Nanobody design against integrase regulator RinA

Target, integrase regulator RinA from Carnobacteriaceae: MDKFTKQFIEKQLMDYPKMDEYIMHRRLELKYPIGQEDENIGGSSSGNISNPTERTVMTIHSDKRLTQLEKTKDAIEKVLDTLDTNAYALVELRYWTKPQTRTWVGVAKEIGYSERQCYNVRDLIIENIGKELGMA

Starting nanobody binder, numbered sequentially along the chain: EVQLVESGGGVVQPGGSLRLSCAASGSSISGNTMAWYRQAPGKQRELVALILSRGITISADSVKGRFTISRVNAKDTVYLQMNSLRPEDTALYYCYMQVFARGSFREYWGQGTLVTVSS

Predicted starting complex, target first:
């Protein structure tokens, strides 16, 4: 896995605590787009997908950005579910817990890993998320 | 509604001990990160100790060896055992809970309990 892909996945892991917010926000944007009142009327009620509720469901289902957010969340969650206590603590301390200034040396000290163990576990987590996303 | 209620603060002499309690209601503490923060007059709120979702505990360097965070999940209660208290430990102590569900995250704070260390 190349360095750019690893950095991308690490960013997603860092943002994971906000992903439900991002997903909700995107769904609201799709449900209530600017200037949508004419589009909500729909052109036809003759059994096509022009029913406003069906159109909203179809738009949400086909949205590439929302689909990618949901896939990323699911991939992260699958990998998190496989982690032992120390590996999970690594993620919590490095990415999700304040103060956000912890170094990898500081994380290793707190969980009883060597610095090399810490990097190896981090890299494995990132690689497994990449596999779940089809990027490895 | 999630609520955190601290208790156990008070006035104590230097070298003394106190045990703070934080009772959670409206949510289980099991599987959540719990922490104690403190704020002295004129200072910013700082982390004192935390217990991570799966049980690893961490203390700030200034209290390491003197303060111990613990939890009893069956009581939905987290504790801070404070030993060898010093005047610089005087502060308002806040309970903190991070509810960590799949892809979502909520923070909750208690009202604080005052600890005064003075002769």
């Amino acid at each position: 896995m190349d360095k750019f892909t690893k950095q991308f996945i690490e960013k997603q892991l860092m943002d994971y605590p906000k992903m439900d917010e991002y997903i909700m926000h995107r769904r609201l944007e799709l449900k209530y787009p600017i200037g949508q009142e004419d589009e909500n009327i729909g052109g036809s009620s003759s059994g096509n997908i022009s029913n406003p509720t069906e159109r909203t469901v179809m738009t949400i289902h086909s949205d590439k950005r929302l689909t990618q957010l949901e896939k990323t969340k699911d991939a992260i969650e699958k990998v998190l579910d496989t982690l032992d206590t120390n590996a999970y603590a690594l993620v919590e301390l490095r990415y999700w817990t304040k103060p956000q200034t912890r170094t990898w040396v500081g994380v290793a000290k707190e969980i009883g890993y060597s610095e090399r163990q810490c990097y190896n576990v981090r890299d494995l987590i990132i690689e497994n998320i990449g596999k779940e996303l089809g990027m490895a | 509604e999630v609520q955190l209620v601290e208790s156990g603060g008070g006035v104590v002499q230097p070298g003394g001990s106190l045990r703070l309690s934080c009772a959670a209601s409206g949510s289980s503490i099991s599987g959540n990160t719990m922490a104690w923060y403190r704020q002295a007059p004129g200072k910013q709120r700082e982390l004192v100790a935390l217990i991570l979702s799966r049980g690893i505990t961490i203390s700030a360097d200034s209290v390491k060896g003197r303060f111990t965070i613990s939890r009893v999940n069956a009581k939905d209660t987290v504790y801070l055992q404070m030993n060898s208290l010093r005047p610089e430990d005087t502060a308002l102590y806040y309970c903190y809970m991070q509810v960590f569900a799949r892809g979502s995250f909520r923070e909750y704070w208690g009202q604080g309990t005052l600890v005064t260390v003075s002769s």

Every structure and binding outcome here came from computational prediction, not measurement.

Trial 1. In the computational screen, I to Y at binder position 58, in CDR2, was predicted to weaken binding. I58 had rested against target L93 and E110. The tyrosine kept E110 but traded L93 for target R102, and binder S53 lost its backbone hydrogen bond to target E92. The larger, more polar ring probably suited the leucine less well. The starting design remained the reference.

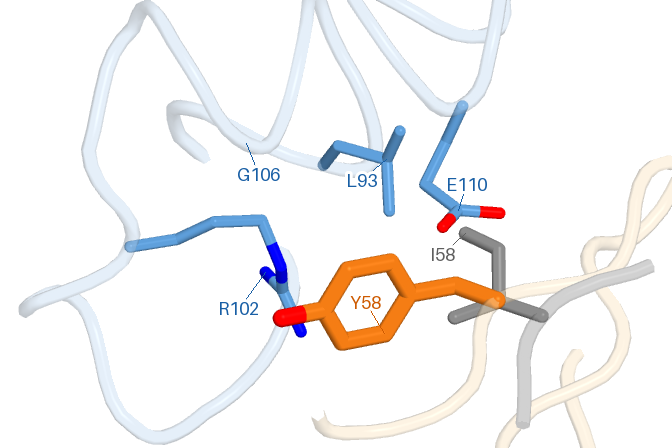
I to Y at binder position 58 near target L93, R102 and E110, with the old side chain gray, the new one orange and target residues blue. Throughout, dashed lines are the polar contacts of just the one model drawn; the text goes by what most predictions agree on, which may be fewer bonds.

Trial 2. The computed guess was that G to I at position 103 with S to I at 104, both in CDR3, greatly weakened binding. The G103 backbone had hydrogen-bonded to target Y16, D20 and E77, while S104 lay against D20. The variant could not be placed reliably. Two branched side chains may have crowded this close backbone approach, and neither was kept.

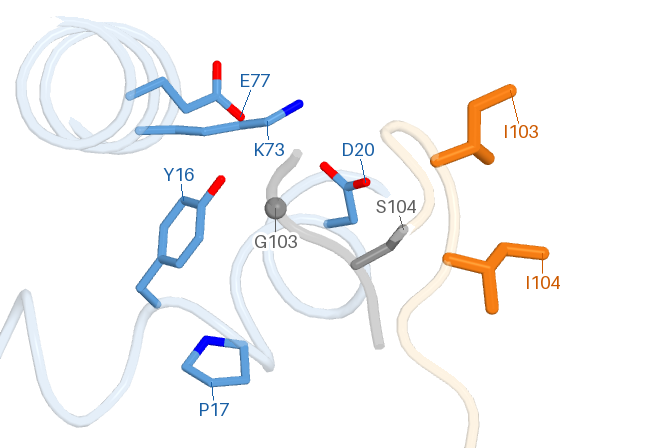
G to I at 103 and S to I at 104, laid onto the earlier pose beside target Y16, D20 and E77.

Trial 3. Note: I to L at position 56 (CDR2) with F to Y at 105 (CDR3) was expected to leave the complex about as stable. Residue 56 moved from target T85, N86 and A89 to I111. Y105 still touched target P17 and added a backbone hydrogen bond to it, while binder G103 lost its bond to target E77. Gains and losses may have balanced, and the reference stood.

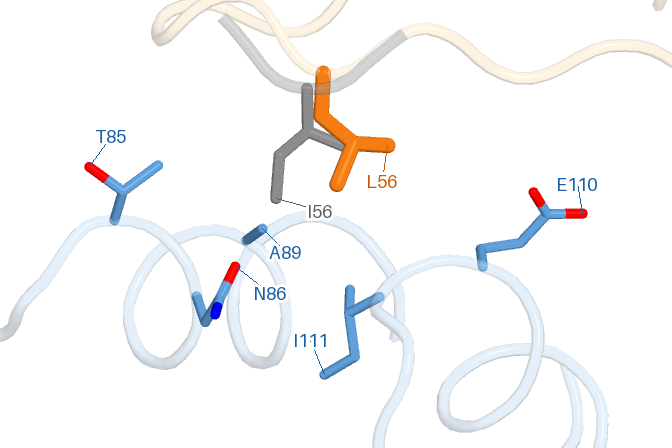
I to L at 56, with target T85, N86, A89 and I111.

Trial 4. Evaluated T to Y at position 33, in CDR1. Predicted verdict: neutral. The threonine's hydrogen bond to target E92 gave way to tyrosine packing against target T97, and binder G103 again lost its bond to target E77. The ring's broader surface apparently did no more than compensate, and the mutation was not kept.

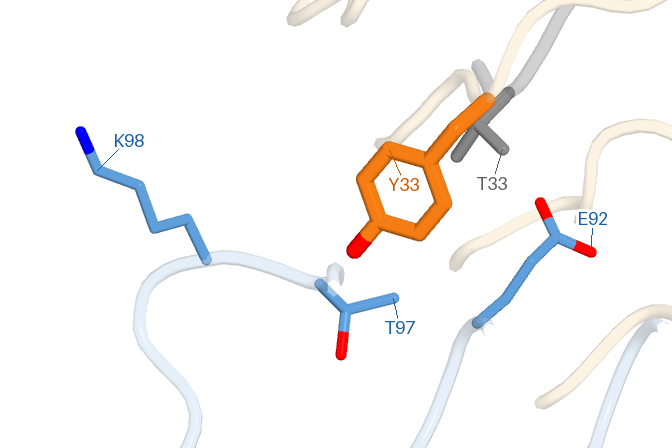
T to Y at 33, with target E92, T97 and K98.

Trial 5. Model output for L to T at position 52 (CDR2) with S to A at 104: severely impaired binding. L52 had nestled against A89, E92 and L93 on a target helix, and S104 against target D20. No dependable pose emerged. A shorter, polar threonine would plausibly cover that helical patch poorly, but the two mutations were not separated. Both were dropped.

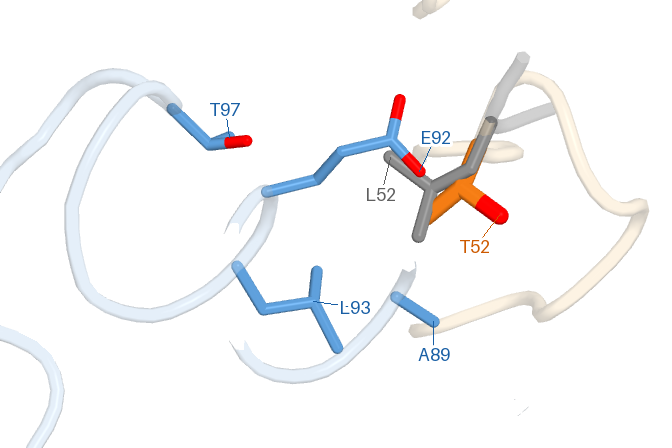
L to T at 52, with target A89, E92, L93 and T97.

Trial 6. In the variant with F to Y at position 100 and G to L at 103, both in CDR3, the binder's predicted hold was weaker. F100 had leaned on target Y16, P17 and W96, near the backbone bonds of binder G103. The new placement was too uncertain to show whether the added hydroxyl or the leucine's bulk was responsible. The reference was unchanged.

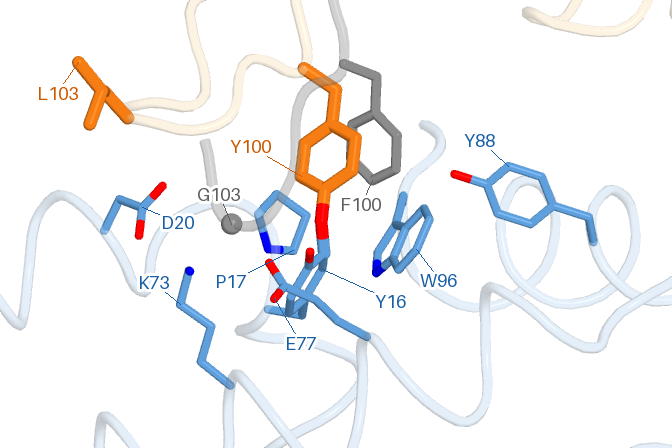
F to Y at 100 and G to L at 103, with target Y16, P17, D20 and W96.

Trial 7. In the screen, L to M at position 50, in CDR2, was predicted to strengthen binding. L50 had only grazed target T97 and R102, whereas M50 settled against T97, perhaps because its flexible, unbranched chain reached farther. The gain came even though binder F100 lost contact with target W96. This variant became the reference.

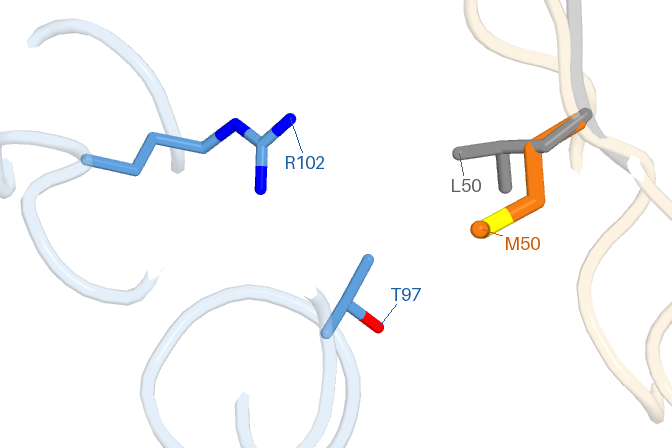
L to M at 50, with target T97 and R102.

Trial 8. The model's guess was that R to F at position 54 with I to L at 56, both in CDR2, weakened binding. R54 had hydrogen-bonded to the backbone of target L83 and touched Y88. Phenylalanine lay against target T85 and Y88 but had no side-chain donor for that bond. Residue 56 left target T85 and N86 for I111, and the binder shifted. Since L56 had been tolerated in trial 3, losing the arginine was the likelier cause, though it was not isolated. Neither mutation was kept.

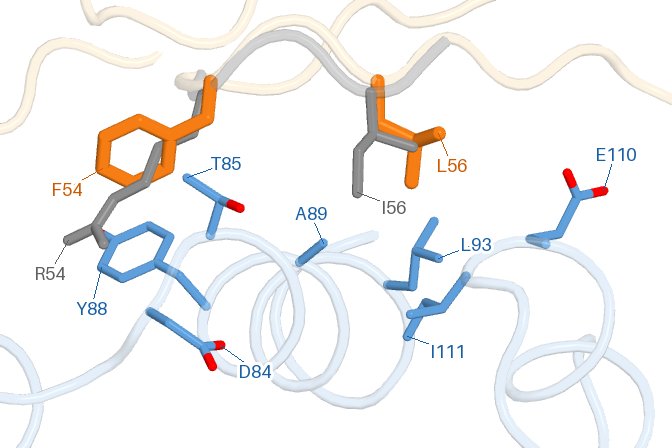
R to F at 54 and I to L at 56, with target T85, Y88 and I111.

Trial 9. Note: T to Y at position 33 with G to A at 103 was expected to strengthen the complex. In the reference, G103 only brushed target Y16, D20, K73 and E77. A103 packed against target Y16, M19, D20 and K73 and made backbone-to-backbone hydrogen bonds with M19 and D20. Binder F100 regained target W96, while residue 33 went from skimming target E92 to having no stable partner. Y33 alone had been neutral in trial 4, suggesting that the alanine's methyl group helped seat this loop without crowding it. Both mutations entered the reference.

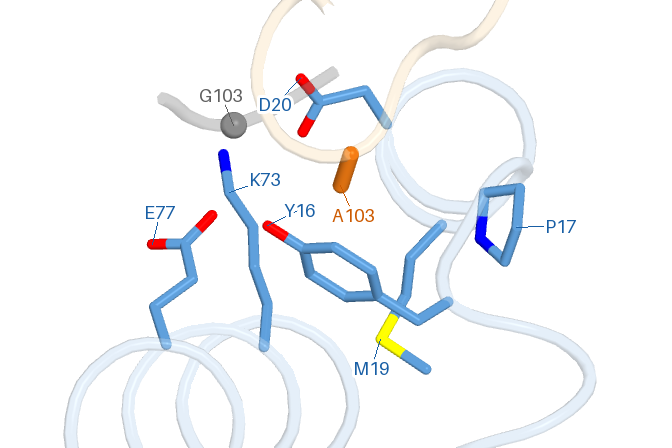
G to A at 103, with target Y16, M19, D20 and K73.

Trial 10. Evaluated S to R at position 30 (CDR1) with I to V at 58. Predicted verdict: loss. Residue 30 made no lasting target contact in either form. Valine, one carbon smaller than isoleucine, kept target E110 but lost L93, as tyrosine had in trial 1. That hinted that the hydrophobic contact mattered, although an effect of the added charge could not be excluded. The pair was discarded.

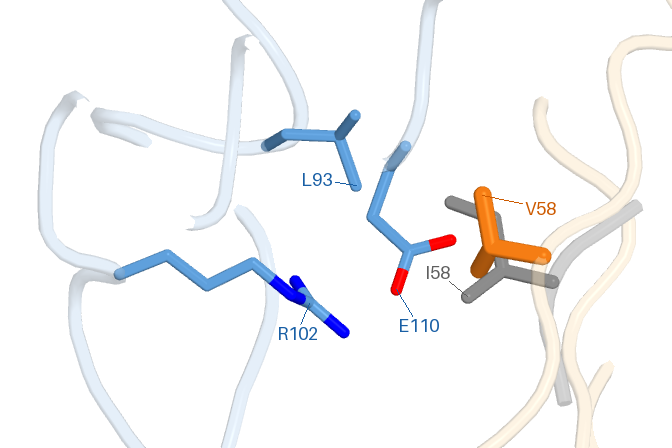
I to V at 58, with target L93, R102 and E110.

Trial 11. Model output for E to D at position 107, in CDR3: essentially unaltered binding. E107 had formed a salt bridge with target K98, whereas the shorter aspartate found no consistent partner. The bridge apparently contributed little here, and the reference kept E107.

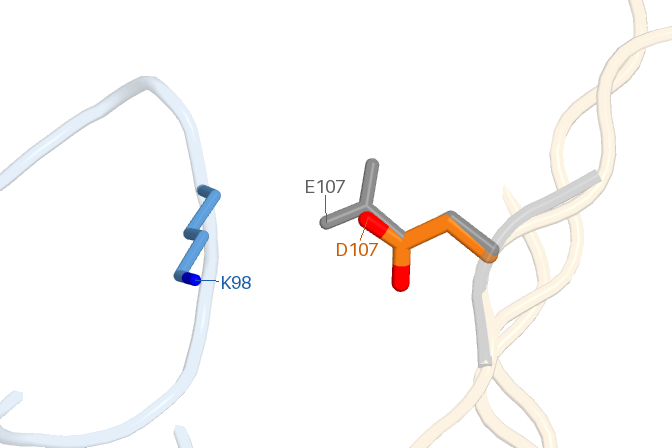
E to D at 107, with target K98.

Trial 12. With A to K at position 103 and F to M at 105, the binder's modelled hold was weaker. K103 gave up the alanine's packing and backbone bonds and merely grazed target E21. F105 had touched target P17 and W96 and bonded to the P17 backbone, while M105 lay against target K98. Binder Q98 gained a hydrogen bond to the backbone of target K98, and binder K64 was no longer near the like charge of target K109. These changes seemingly could not offset the lost CDR3 contacts, and the reference stood.

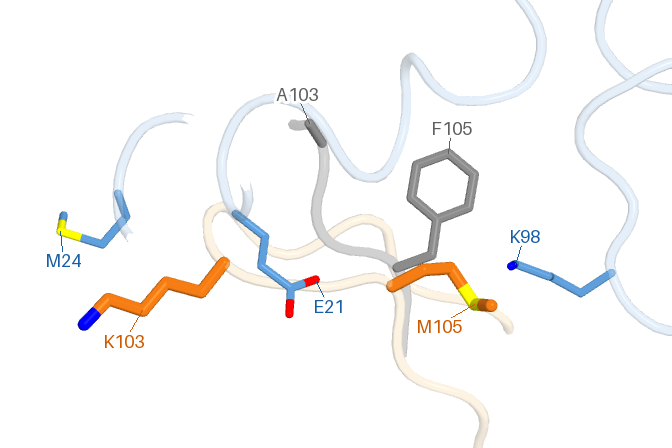
A to K at 103 and F to M at 105, with the old binder laid onto the new pose near target E21, M24 and K98.

Trial 13. The screen predicted that Y to L at position 33 with S to I at 53 (CDR2) would weaken binding. L33 lightly touched target E92 and T97, where Y33 had held no stable contact. S53 had bonded to target E92 through both backbone and hydroxyl. I53 kept only the backbone bond and packed against target Y88 and E92. A hydrocarbon was probably a poor substitute for a hydroxyl beside that carboxylate. Neither mutation was kept.

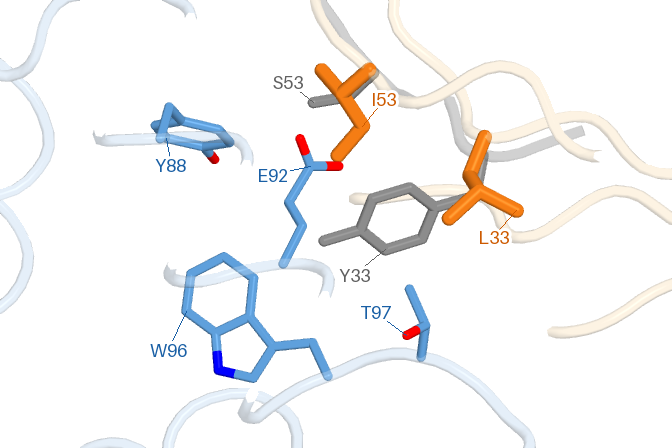
S to I at 53 and Y to L at 33, with target Y88, E92 and T97.

Trial 14. The computed guess was that Y to H at position 33 with R to M at 54 greatly weakened binding. Unlike the tyrosine, H33 touched and hydrogen-bonded to target E92. M54 lay against target T85 and Y88 but lost the arginine's bond to the target L83 backbone. This echoed trial 8, although the contacts did not explain why the loss was larger. The reference was unchanged.

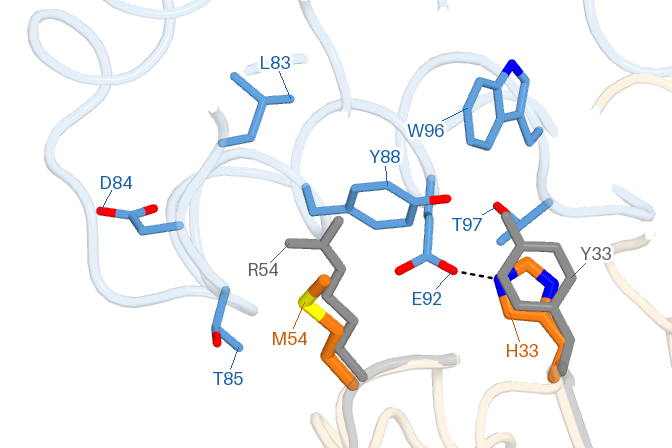
R to M at 54 and Y to H at 33, with target L83, T85, Y88 and E92.

Trial 15. Note: F to Q at position 100 with E to D at 107 was expected to strengthen the complex greatly. F100 had packed against target Y16 and W96, whereas Q100 hydrogen-bonded to target Y88 and E92. This time D107 kept the salt bridge to target K98. Binder I56 gained contact with target N86, and binder K64 no longer sat near target K109. Because D107 alone had been neutral on the same reference, the glutamine probably drove the gain, its amide engaging polar groups as a phenyl ring could not. Both mutations entered the reference.

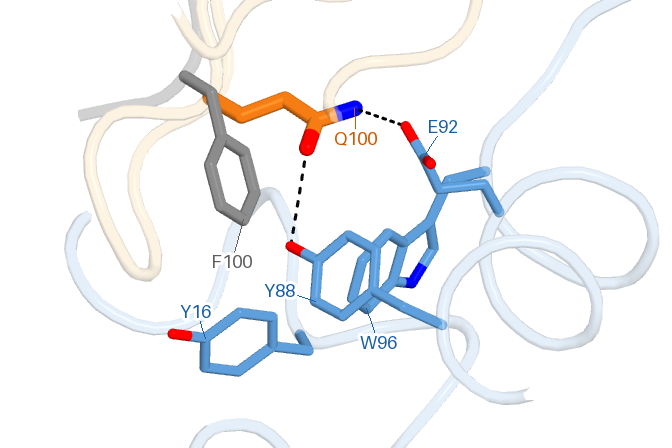
F to Q at 100, with target Y16, Y88, E92 and W96.

Trial 16. Evaluated M to L at position 50 with A to G at 103, both returns to starting residues. Predicted verdict: neutral. M50 had only brushed target L93 and R102, and L50 likewise brushed target T97 and R102. G103 lost the alanine's packing but kept its backbone bonds to target Y16, M19 and D20, while binder I56 lost target N86. With Q100 present, those bonds may have sufficed to seat the loop. The reference kept M50 and A103.

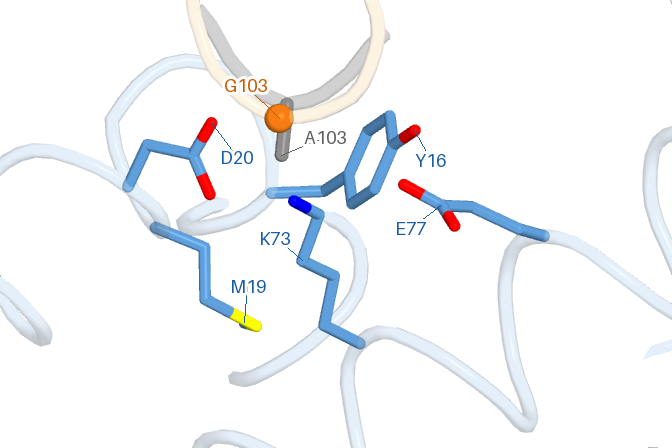
A to G at 103, with target Y16, M19, D20 and K73.

The best design came from trial 15 and was predicted to bind far better than the start, with a confidently modelled interface. It carried T to Y at 33, L to M at 50, F to Q at 100, G to A at 103 and E to D at 107.

Final binder: EVQLVESGGGVVQPGGSLRLSCAASGSSISGNYMAWYRQAPGKQRELVAMILSRGITISADSVKGRFTISRVNAKDTVYLQMNSLRPEDTALYYCYMQVQARASFRDYWGQGTLVTVSS

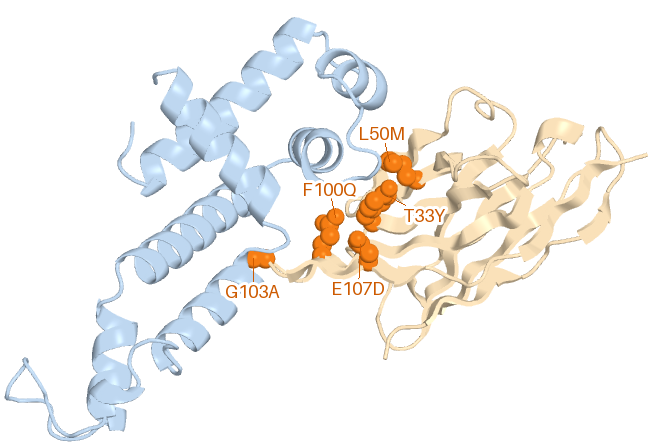
The whole final complex, with the target pale blue, the binder pale orange and side chains that differ from the start as orange spheres.

Against RinA, the predictions favored a binder that engaged target Y88 and E92 through hydrogen bonds, using glutamine at 100 and serine at 53, with arginine at 54 reaching the target L83 backbone. Around these they favored aliphatic packing, with binder L52 on target A89 and L93, and binder I58 on target L93 and E110. The evidence for positions 52, 53 and 54 came only from paired mutations.

In CDR3, the predictions favored alanine or glycine at 103, small enough to let the backbone bond to target Y16, M19 and D20. An aromatic residue at 105 covered target P17, and binder R102, never varied, formed salt bridges with target E77 and D81. Binder positions 33, 56 and 107 appeared more tolerant, and the benefit of M50 seemed to depend on context. The predictions disfavored tyrosine at 58, along with paired mutations that put bulk at 103, shortened 52 or 58, or replaced the hydrogen-bonding side chains at 53 or 54 with hydrophobic ones.